The target is the RNA polymerase alpha subunit C-terminal domain-containing protein from Candidatus Ryanbacteria.

Target sequence: MSYEKYILRLILEIPLSEFDGDMRMPTRLETSMRVANVHTLREIFTQYQNQAALLSATQVGKKTVRDFVAILMELEKRHGVRFDWLEHPKT

Starting nanobody, numbered sequentially rather than by an antibody scheme: QVQLQESGGGLVQAGGSLRLSCAASGSSSRISIMGWYRQAPGKLRELVAAIQLFGSTAYADSVKGRFTISRDNAKNTVYLQMNSLKAEDTAVYYCNARRTRRSDYAEYWGQGTQVTVSS

The two are predicted to dock like this:
């Protein structure tokens, strides 16, 4: 399966606040990340190496992480990219 | 709907330069990523270069150092400056645009512009 590695790099650098509409990041995540001076997906993935680590962030609970994961999965589908931070079913 | 119009293709000698432009029109929120793909006869379409709204860029290894992508966000226009052209750069070049909204998905393609590099 071929994935768009170059497009992935660009998506990782989009400010979290620029995702809008159905792809808008959960408000609690945006607030927590802004306080932590984290502004992009790359920075989230660097500072929080997995979902368990992200749960430790202030104001970030299980629902917030679930909603974030759903957004990431939709980004993968739309853009043909794969986030190593997500666990994917083996094929 | 977003519509993409490429321009700037043509015939050029090896070692020469061309500048491609792609203007996006139609109703739109901001376009997150714009870029260029190319396809030669009998080959798969491949990414050439892409640029996101705030200036980050990506280039295929085969064009790094020779091609430069830029964008004018006020005009929703992307440019590809192609220098040191080689015969292997001969292809139809397609403009591509991507938005991050689900309801306004998705990926838009231009009709293509031919670039032919002669030896």
């Amino acid at each position: 399966m071929s994935y768009e590695k170059y497009i992935l790099r660009l998506i990782l650098e989009i400010p979290l606040s620029e995702f809008d509409g159905d792809m808008r990041m959960p408000t609690r995540l945006e607030t927590s990340m802004r306080v932590a001076n984290v502004h992009t997906l790359r920075e989230i993935f660097t500072q929080y190496q997995n979902q368990a680590a992200l749960l430790s962030a202030t104001q970030v609970g299980k629902k917030t992480v679930r909603d974030f994961v759903a957004i990431l999965m939709e980004l993968e589908k739309r853009h043909g990219v794969r986030f190593d931070w997500l666990e994917h079913p083996k094929t | 709907q977003v519509q993409l119009q490429e321009s700037g293709g043509g015939l050029v000698q090896a070692g020469g330069s061309l500048r491609l432009s792609c203007a996006a029109s139609g109703s739109s929120s901001r376009i997150s990523i714009m870029g260029w793909y190319r396809q030669a006869p009998g080959k798969l379409r491949e990414l050439v270069a892409a640029i996101q709204l705030f200036g980050s860029t990506a280039y295929a290894d085969s064009v790094k150092g020779r091609f430069t992508i830029s964008r004018d966000n006020a005009k929703n226009t992307v440019y590809l400056q192609m220098n040191s052209l080689k015969a292997e750069d001969t292809a139809v070049y397609y403009c591509n645009a991507r938005r991050t909204r689900r309801s306004d998905y998705a990926e838009y393609w231009g009709q293509g512009t031919q670039v032919t590099v002669s030896s």

All structures and effects on binding described here come from computer prediction, and none from a laboratory test.

Trial 1 makes the edit S56T in CDR2 of the starting design, the first reference. Binding under this edit is predicted to be preserved. Serine only grazes target L10 and E13, while threonine, with its extra methyl, rests against both. Elsewhere, binder T100 gains contact with target H79 as binder R98 loses some, and binder R30 gives up its salt bridge to target E18. The changes may simply cancel, and the reference stays.

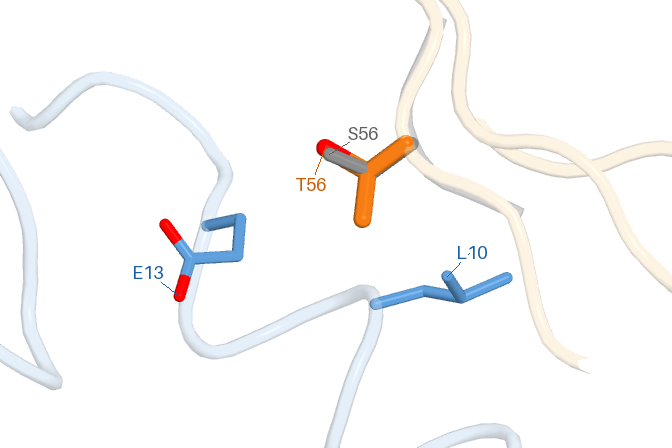
S56T beside target L10 and E13, with the old side chain in gray, the new one in orange and target residues in blue. The close-ups each come from a single predicted structure, whose polar contacts are dashed; only those that persist from model to model count as bonds in the text.

Trial 2 pairs R30N/T100Y, in CDR1 and CDR3. Following these edits, the complex is predicted to be far less stable. In the reference, R30 forms a salt bridge with target E18 and T100 lies against target F19. The variant cannot be placed reliably on the target. Asparagine removes a charge and tyrosine adds considerable bulk, but the pair does not show which matters.

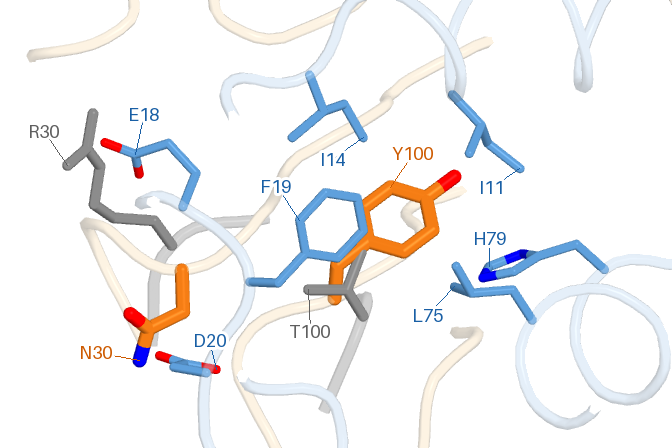
R30N/T100Y with target I11, I14, E18, F19, D20, L75 and H79.

Trial 3 is R30W/S103W. Carrying both edits, the modelled complex appears much less stable than the reference. Tryptophan cannot reproduce the R30 salt bridge to target E18, and S103 in CDR3 only skims target D22 and R78. No dependable binding position emerges. Either large ring could be a poor match for these charged surroundings.

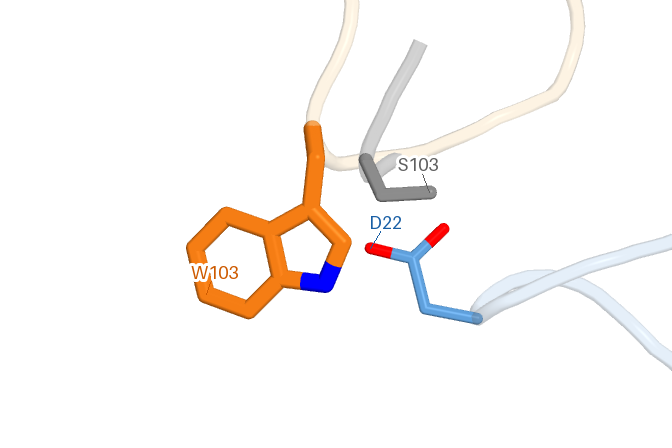
S103W next to target D22.

Trial 4 tests F54A in CDR2. The takeaway is that predicted binding deteriorates sharply. The phenylalanine ring covers target P15 and E18, and with alanine the model finds no convincing complex. A lone methyl probably cannot reach that surface.

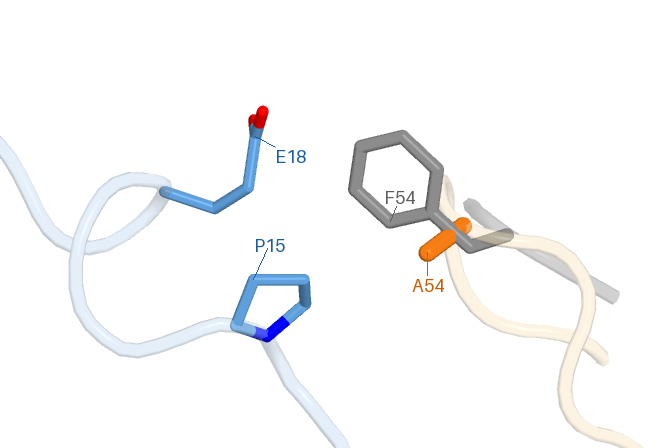
F54A with target P15 and E18.

Trial 5 is R30K/T100L. Adding these edits to the binder is expected to make binding tighter. Lysine keeps the salt bridge to target E18. Where threonine met only target F19, leucine reaches I11, I14, F19 and H79, and its backbone hydrogen bonds to that of target D20. Binder R99 also gains a backbone hydrogen bond to target H79. Leucine suits this largely hydrophobic patch, though this trial alone cannot divide the credit. R30K/T100L becomes the reference.

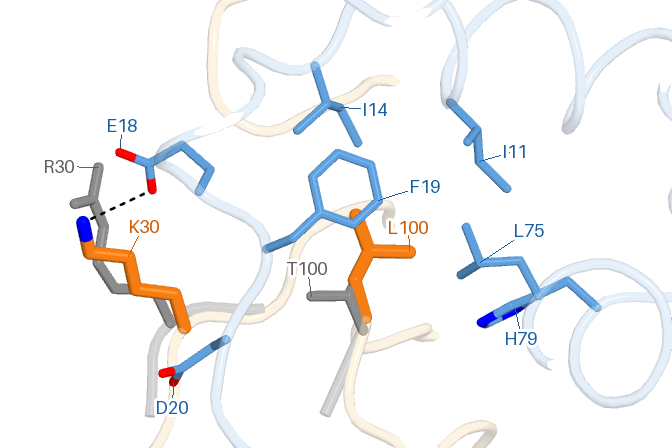
R30K/T100L among target I11, I14, E18, F19, D20, L75 and H79.

Trial 6 introduces I33V in CDR1. Binding under this edit is predicted to be severely impaired. Isoleucine nestles against target I7, L10 and I14, and the valine variant has no trustworthy placement. Valine is just one carbon smaller, which suggests that this hydrophobic contact depends on a close fit.

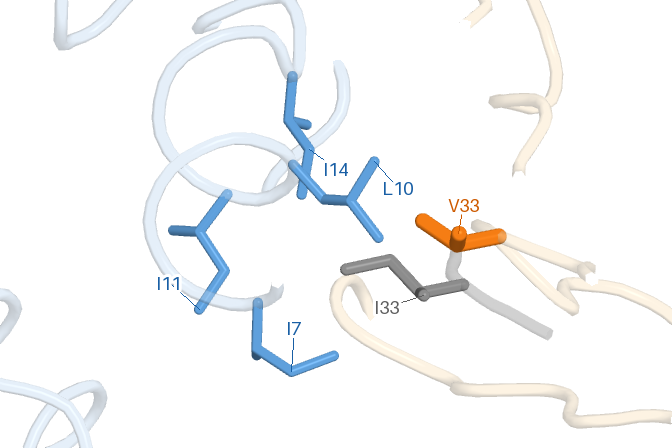
I33V with target I7, L10, I11 and I14.

Trial 7 combines S29L/R98L. Following these edits, the computed complex is far less stable. S29 in CDR1 has no lasting target contact. R98 in CDR3 forms a salt bridge with target E4, leans on I7 and H79, and hydrogen bonds to both the backbone and side chain of H79. The variant yields no reliable complex. Leucine cannot supply those polar bonds, so R98L is the likelier cause, although it is not tested alone.

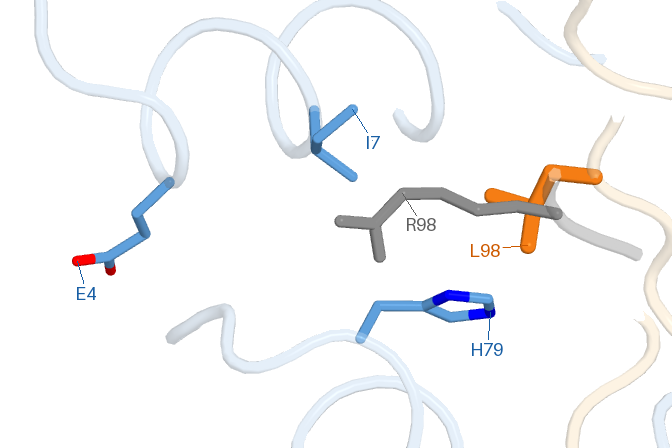
R98L with target E4, I7 and H79.

Trial 8 restores the CDR1 arginine with K30R. Carrying this edit, the modelled complex appears about as stable as the reference. Lysine bridges to target E18, whereas arginine now holds no consistent contact, so that bridge seems dispensable here. The variant differs from the start only by T100L, which points to leucine as the source of the gain in trial 5. The reference keeps K30.

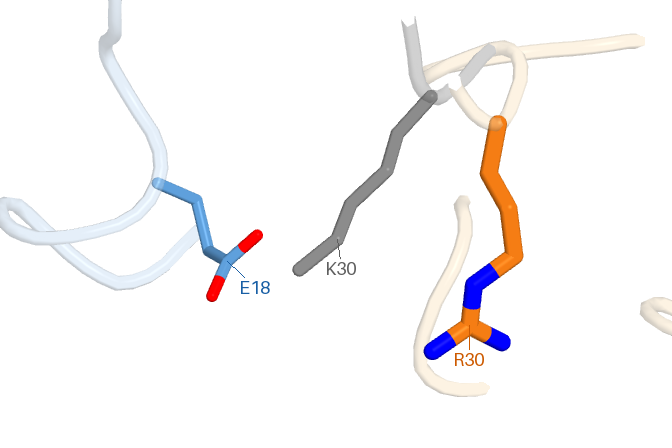
K30R near target E18.

Trial 9 tests F54R in CDR2. The takeaway is that predicted binding improves. Arginine retains the contact phenylalanine made with target P15 and forms a salt bridge with target E18. Binder K30 gains a salt bridge to target D20 and binder R102 a backbone hydrogen bond to target D22, while binder I33 loses touch with target I14. Arginine plausibly supplies the reach that alanine lacked, plus a charge suited to this acidic stretch. F54R joins the reference.

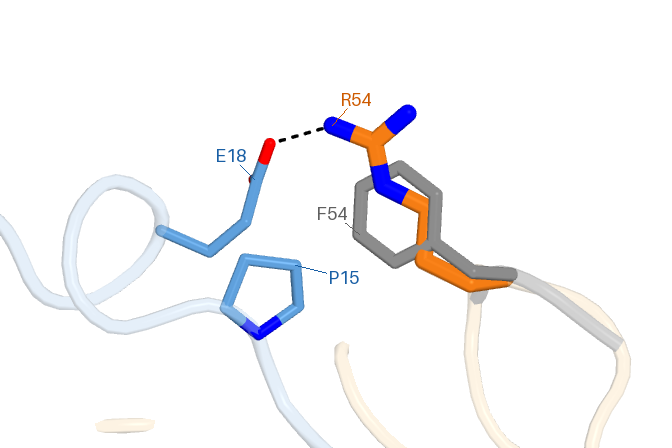
F54R with target P15 and E18.

Trial 10 is R101T in CDR3. Adding it to the binder is expected to make binding much weaker. In the reference, R101 only brushes target D20, D22, M23 and R78, yet the threonine variant cannot be positioned with confidence. Such light contacts hardly explain the drop. Losing a positive charge near the two aspartates may contribute, since R101 pairs with D20 in the starting design.

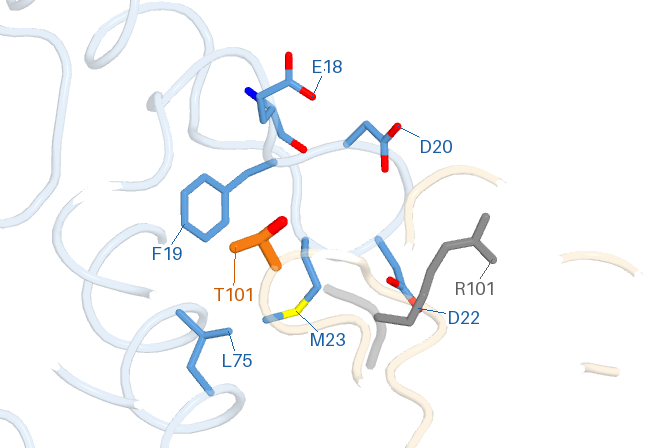
R101T, with the variant laid onto the earlier design's pose, among target E18, F19, D20, D22, M23 and L75.

Trial 11 makes the CDR3 edit R99S. Binding under it is predicted to be strongly impaired. R99 hydrogen bonds to target H79 through its backbone, while serine scarcely meets H79. Binder K30 also loses its salt bridge to target D20, and binder R102 its contact with target E74. Serine has the same backbone groups, so the effect is probably indirect, perhaps through the shape of the loop.

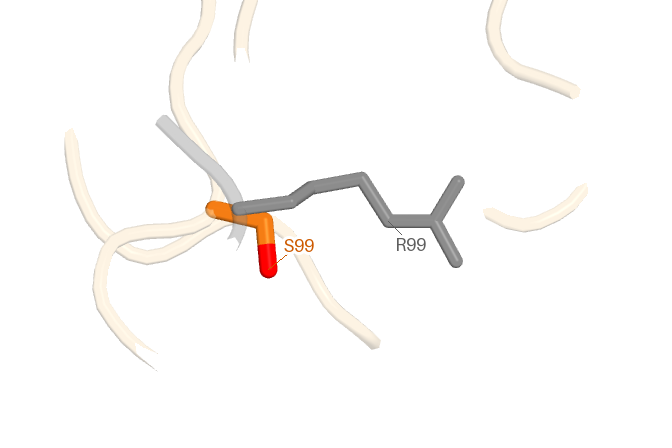
R99S, with no target residue close enough to be drawn.

Trial 12 introduces Y105E in CDR3. Following this edit, the complex is predicted to be more stable. Y105 touches target R78 in the starting design but has no persistent target contact in the reference, and glutamate has none either. The only addition is that binder R54 settles against target E18. The contacts do not really explain the gain. Y105E is carried into the reference.

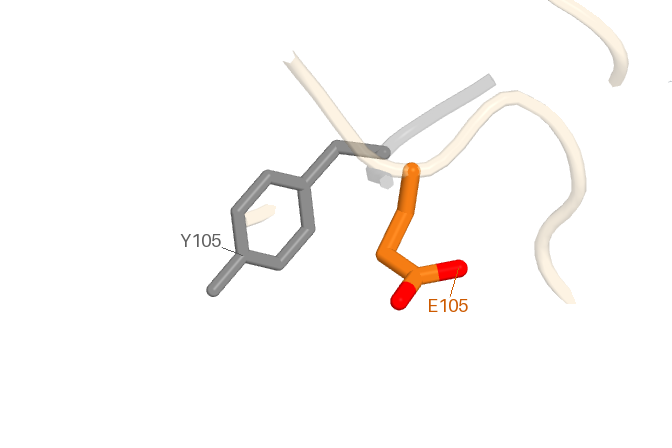
Y105E, with no target residue near enough to show.

Trial 13 is A58E in CDR2. Carrying it, the modelled complex appears far less stable than the reference. Alanine sits against target Y6 and L10, and the glutamate variant finds no credible placement. A longer, charged side chain probably crowds this hydrophobic spot and is costly to bury.

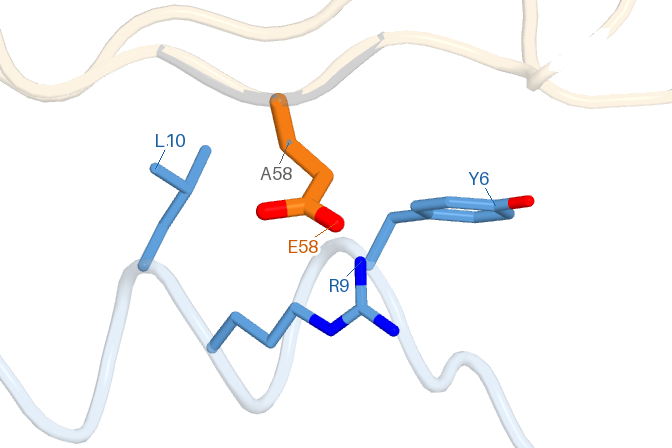
A58E, with the variant overlaid on the earlier design's pose, beside target Y6, R9 and L10.

Trial 14 tests L100S in CDR3. The takeaway is that predicted binding deteriorates badly. In the current reference leucine's steady partner is target F19, and with serine no reliable complex forms in the model. Serine is smaller and more polar than even the original threonine, and likely leaves the hydrophobic patch uncovered.

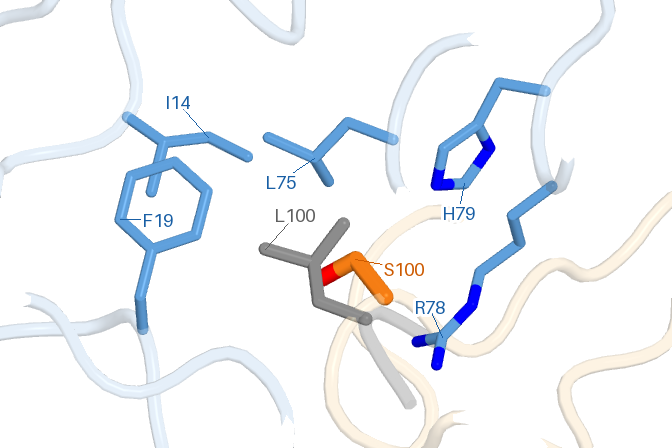
L100S with target I14, F19, L75, R78 and H79.

Trial 15 is Q52R in CDR2. Adding this edit is expected to make binding far weaker. Glutamine lies along target L10 and I14 and hydrogen bonds to the backbone of E13. With arginine, the binder's placement becomes uncertain. Although the charge helps at binder position 54, here a longer side chain may be unable to keep the hydrogen bond while fitting against hydrophobic neighbors.

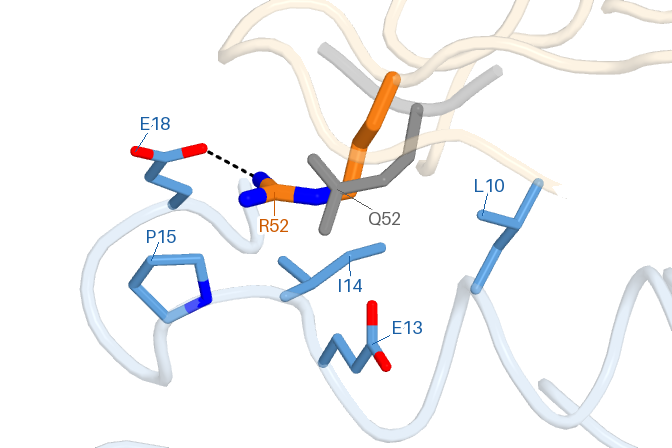
Q52R with target L10, E13, I14, P15 and E18.

Trial 16 makes the CDR3 edit A106P. Binding under it is predicted to be heavily impaired. Alanine and proline both contact target R78, and binder L100 even gains contact with target H79. However, binder K30 loses its hydrogen bond to the backbone of target E18 and its salt bridge to D20, and binder L53 parts from E18. Proline restricts the backbone, so it may reshape CDR3 and shift the other loops on the target.

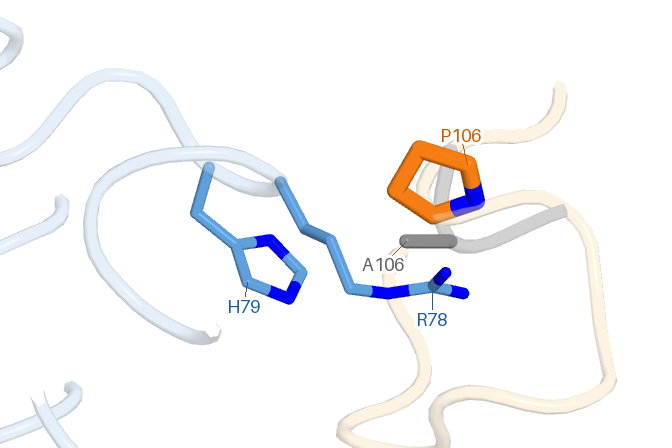
A106P with target R78 and H79.

Trial 17 introduces L53I in CDR2. Following this edit, the complex is predicted to be about equally stable. Both isomers rest against target E18 and nothing else changes, suggesting that branching matters little here. The reference keeps L53.

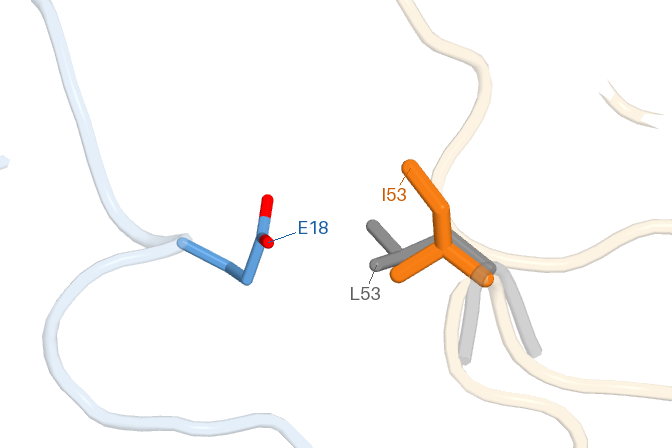
L53I beside target E18.

Trial 18 is L100Y in CDR3. Carrying it, the modelled complex appears much less stable than the reference. Leucine contacts target F19, while the tyrosine variant has no dependable placement. The large ring and its hydroxyl probably do not fit a site that accepts threonine and leucine. Tyrosine may therefore be enough to account for trial 2, leaving the effect of R30N unresolved.

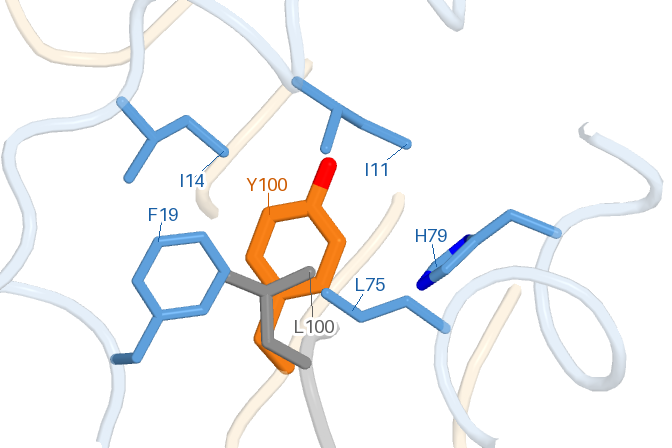
L100Y with target I11, I14, F19, L75 and H79.

The best design overall is the reference from trial 12, R30K/F54R/T100L/Y105E. It is predicted to bind far better than the start, and its interface is modelled with confidence.

Final sequence: QVQLQESGGGLVQAGGSLRLSCAASGSSSKISIMGWYRQAPGKLRELVAAIQLRGSTAYADSVKGRFTISRDNAKNTVYLQMNSLKAEDTAVYYCNARRLRRSDEAEYWGQGTQVTVSS

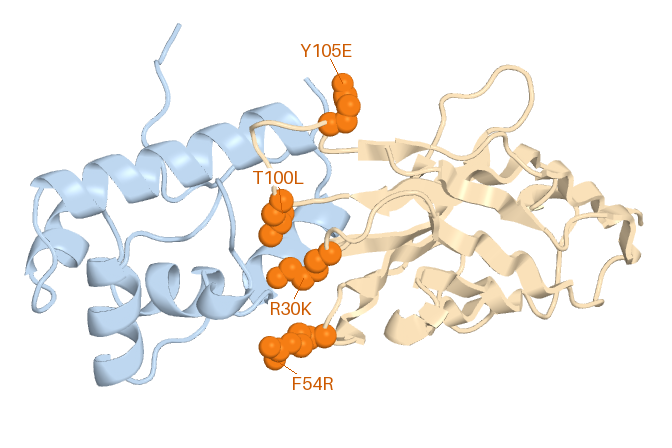
The whole final complex, with the target in pale blue, the binder in pale orange and side chains that differ from the start as orange spheres.

The predictions favor a binder that fits the target's hydrophobic surface closely. Target Y6, I7, L10 and I14 are met by isoleucine at binder position 33, a small alanine at 58 and a neutral glutamine at 52, with framework L47 also on Y6. Target F19 is best served by a medium-sized aliphatic side chain at binder position 100, with leucine the best of those tried.

Around that surface, the predictions favor long, positive side chains facing acidic residues: binder R54 across target P15 and E18, R101 near target D20, and R98 linking target E4 and H79. Binder position 30 accepts lysine or arginine, and 53 and 56 tolerate the conservative swaps tried. CDR3 also holds target D22, R78 and H79 through backbone hydrogen bonds, which may be why R99 and A106 are worth keeping. Glutamate is preferred to tyrosine at binder position 105, for reasons that remain unclear.

In the binder, the predictions argue against shortening 33, 54, 99 or 101, placing serine or tyrosine at 100, putting arginine at 52 or glutamate at 58, and introducing proline at 106.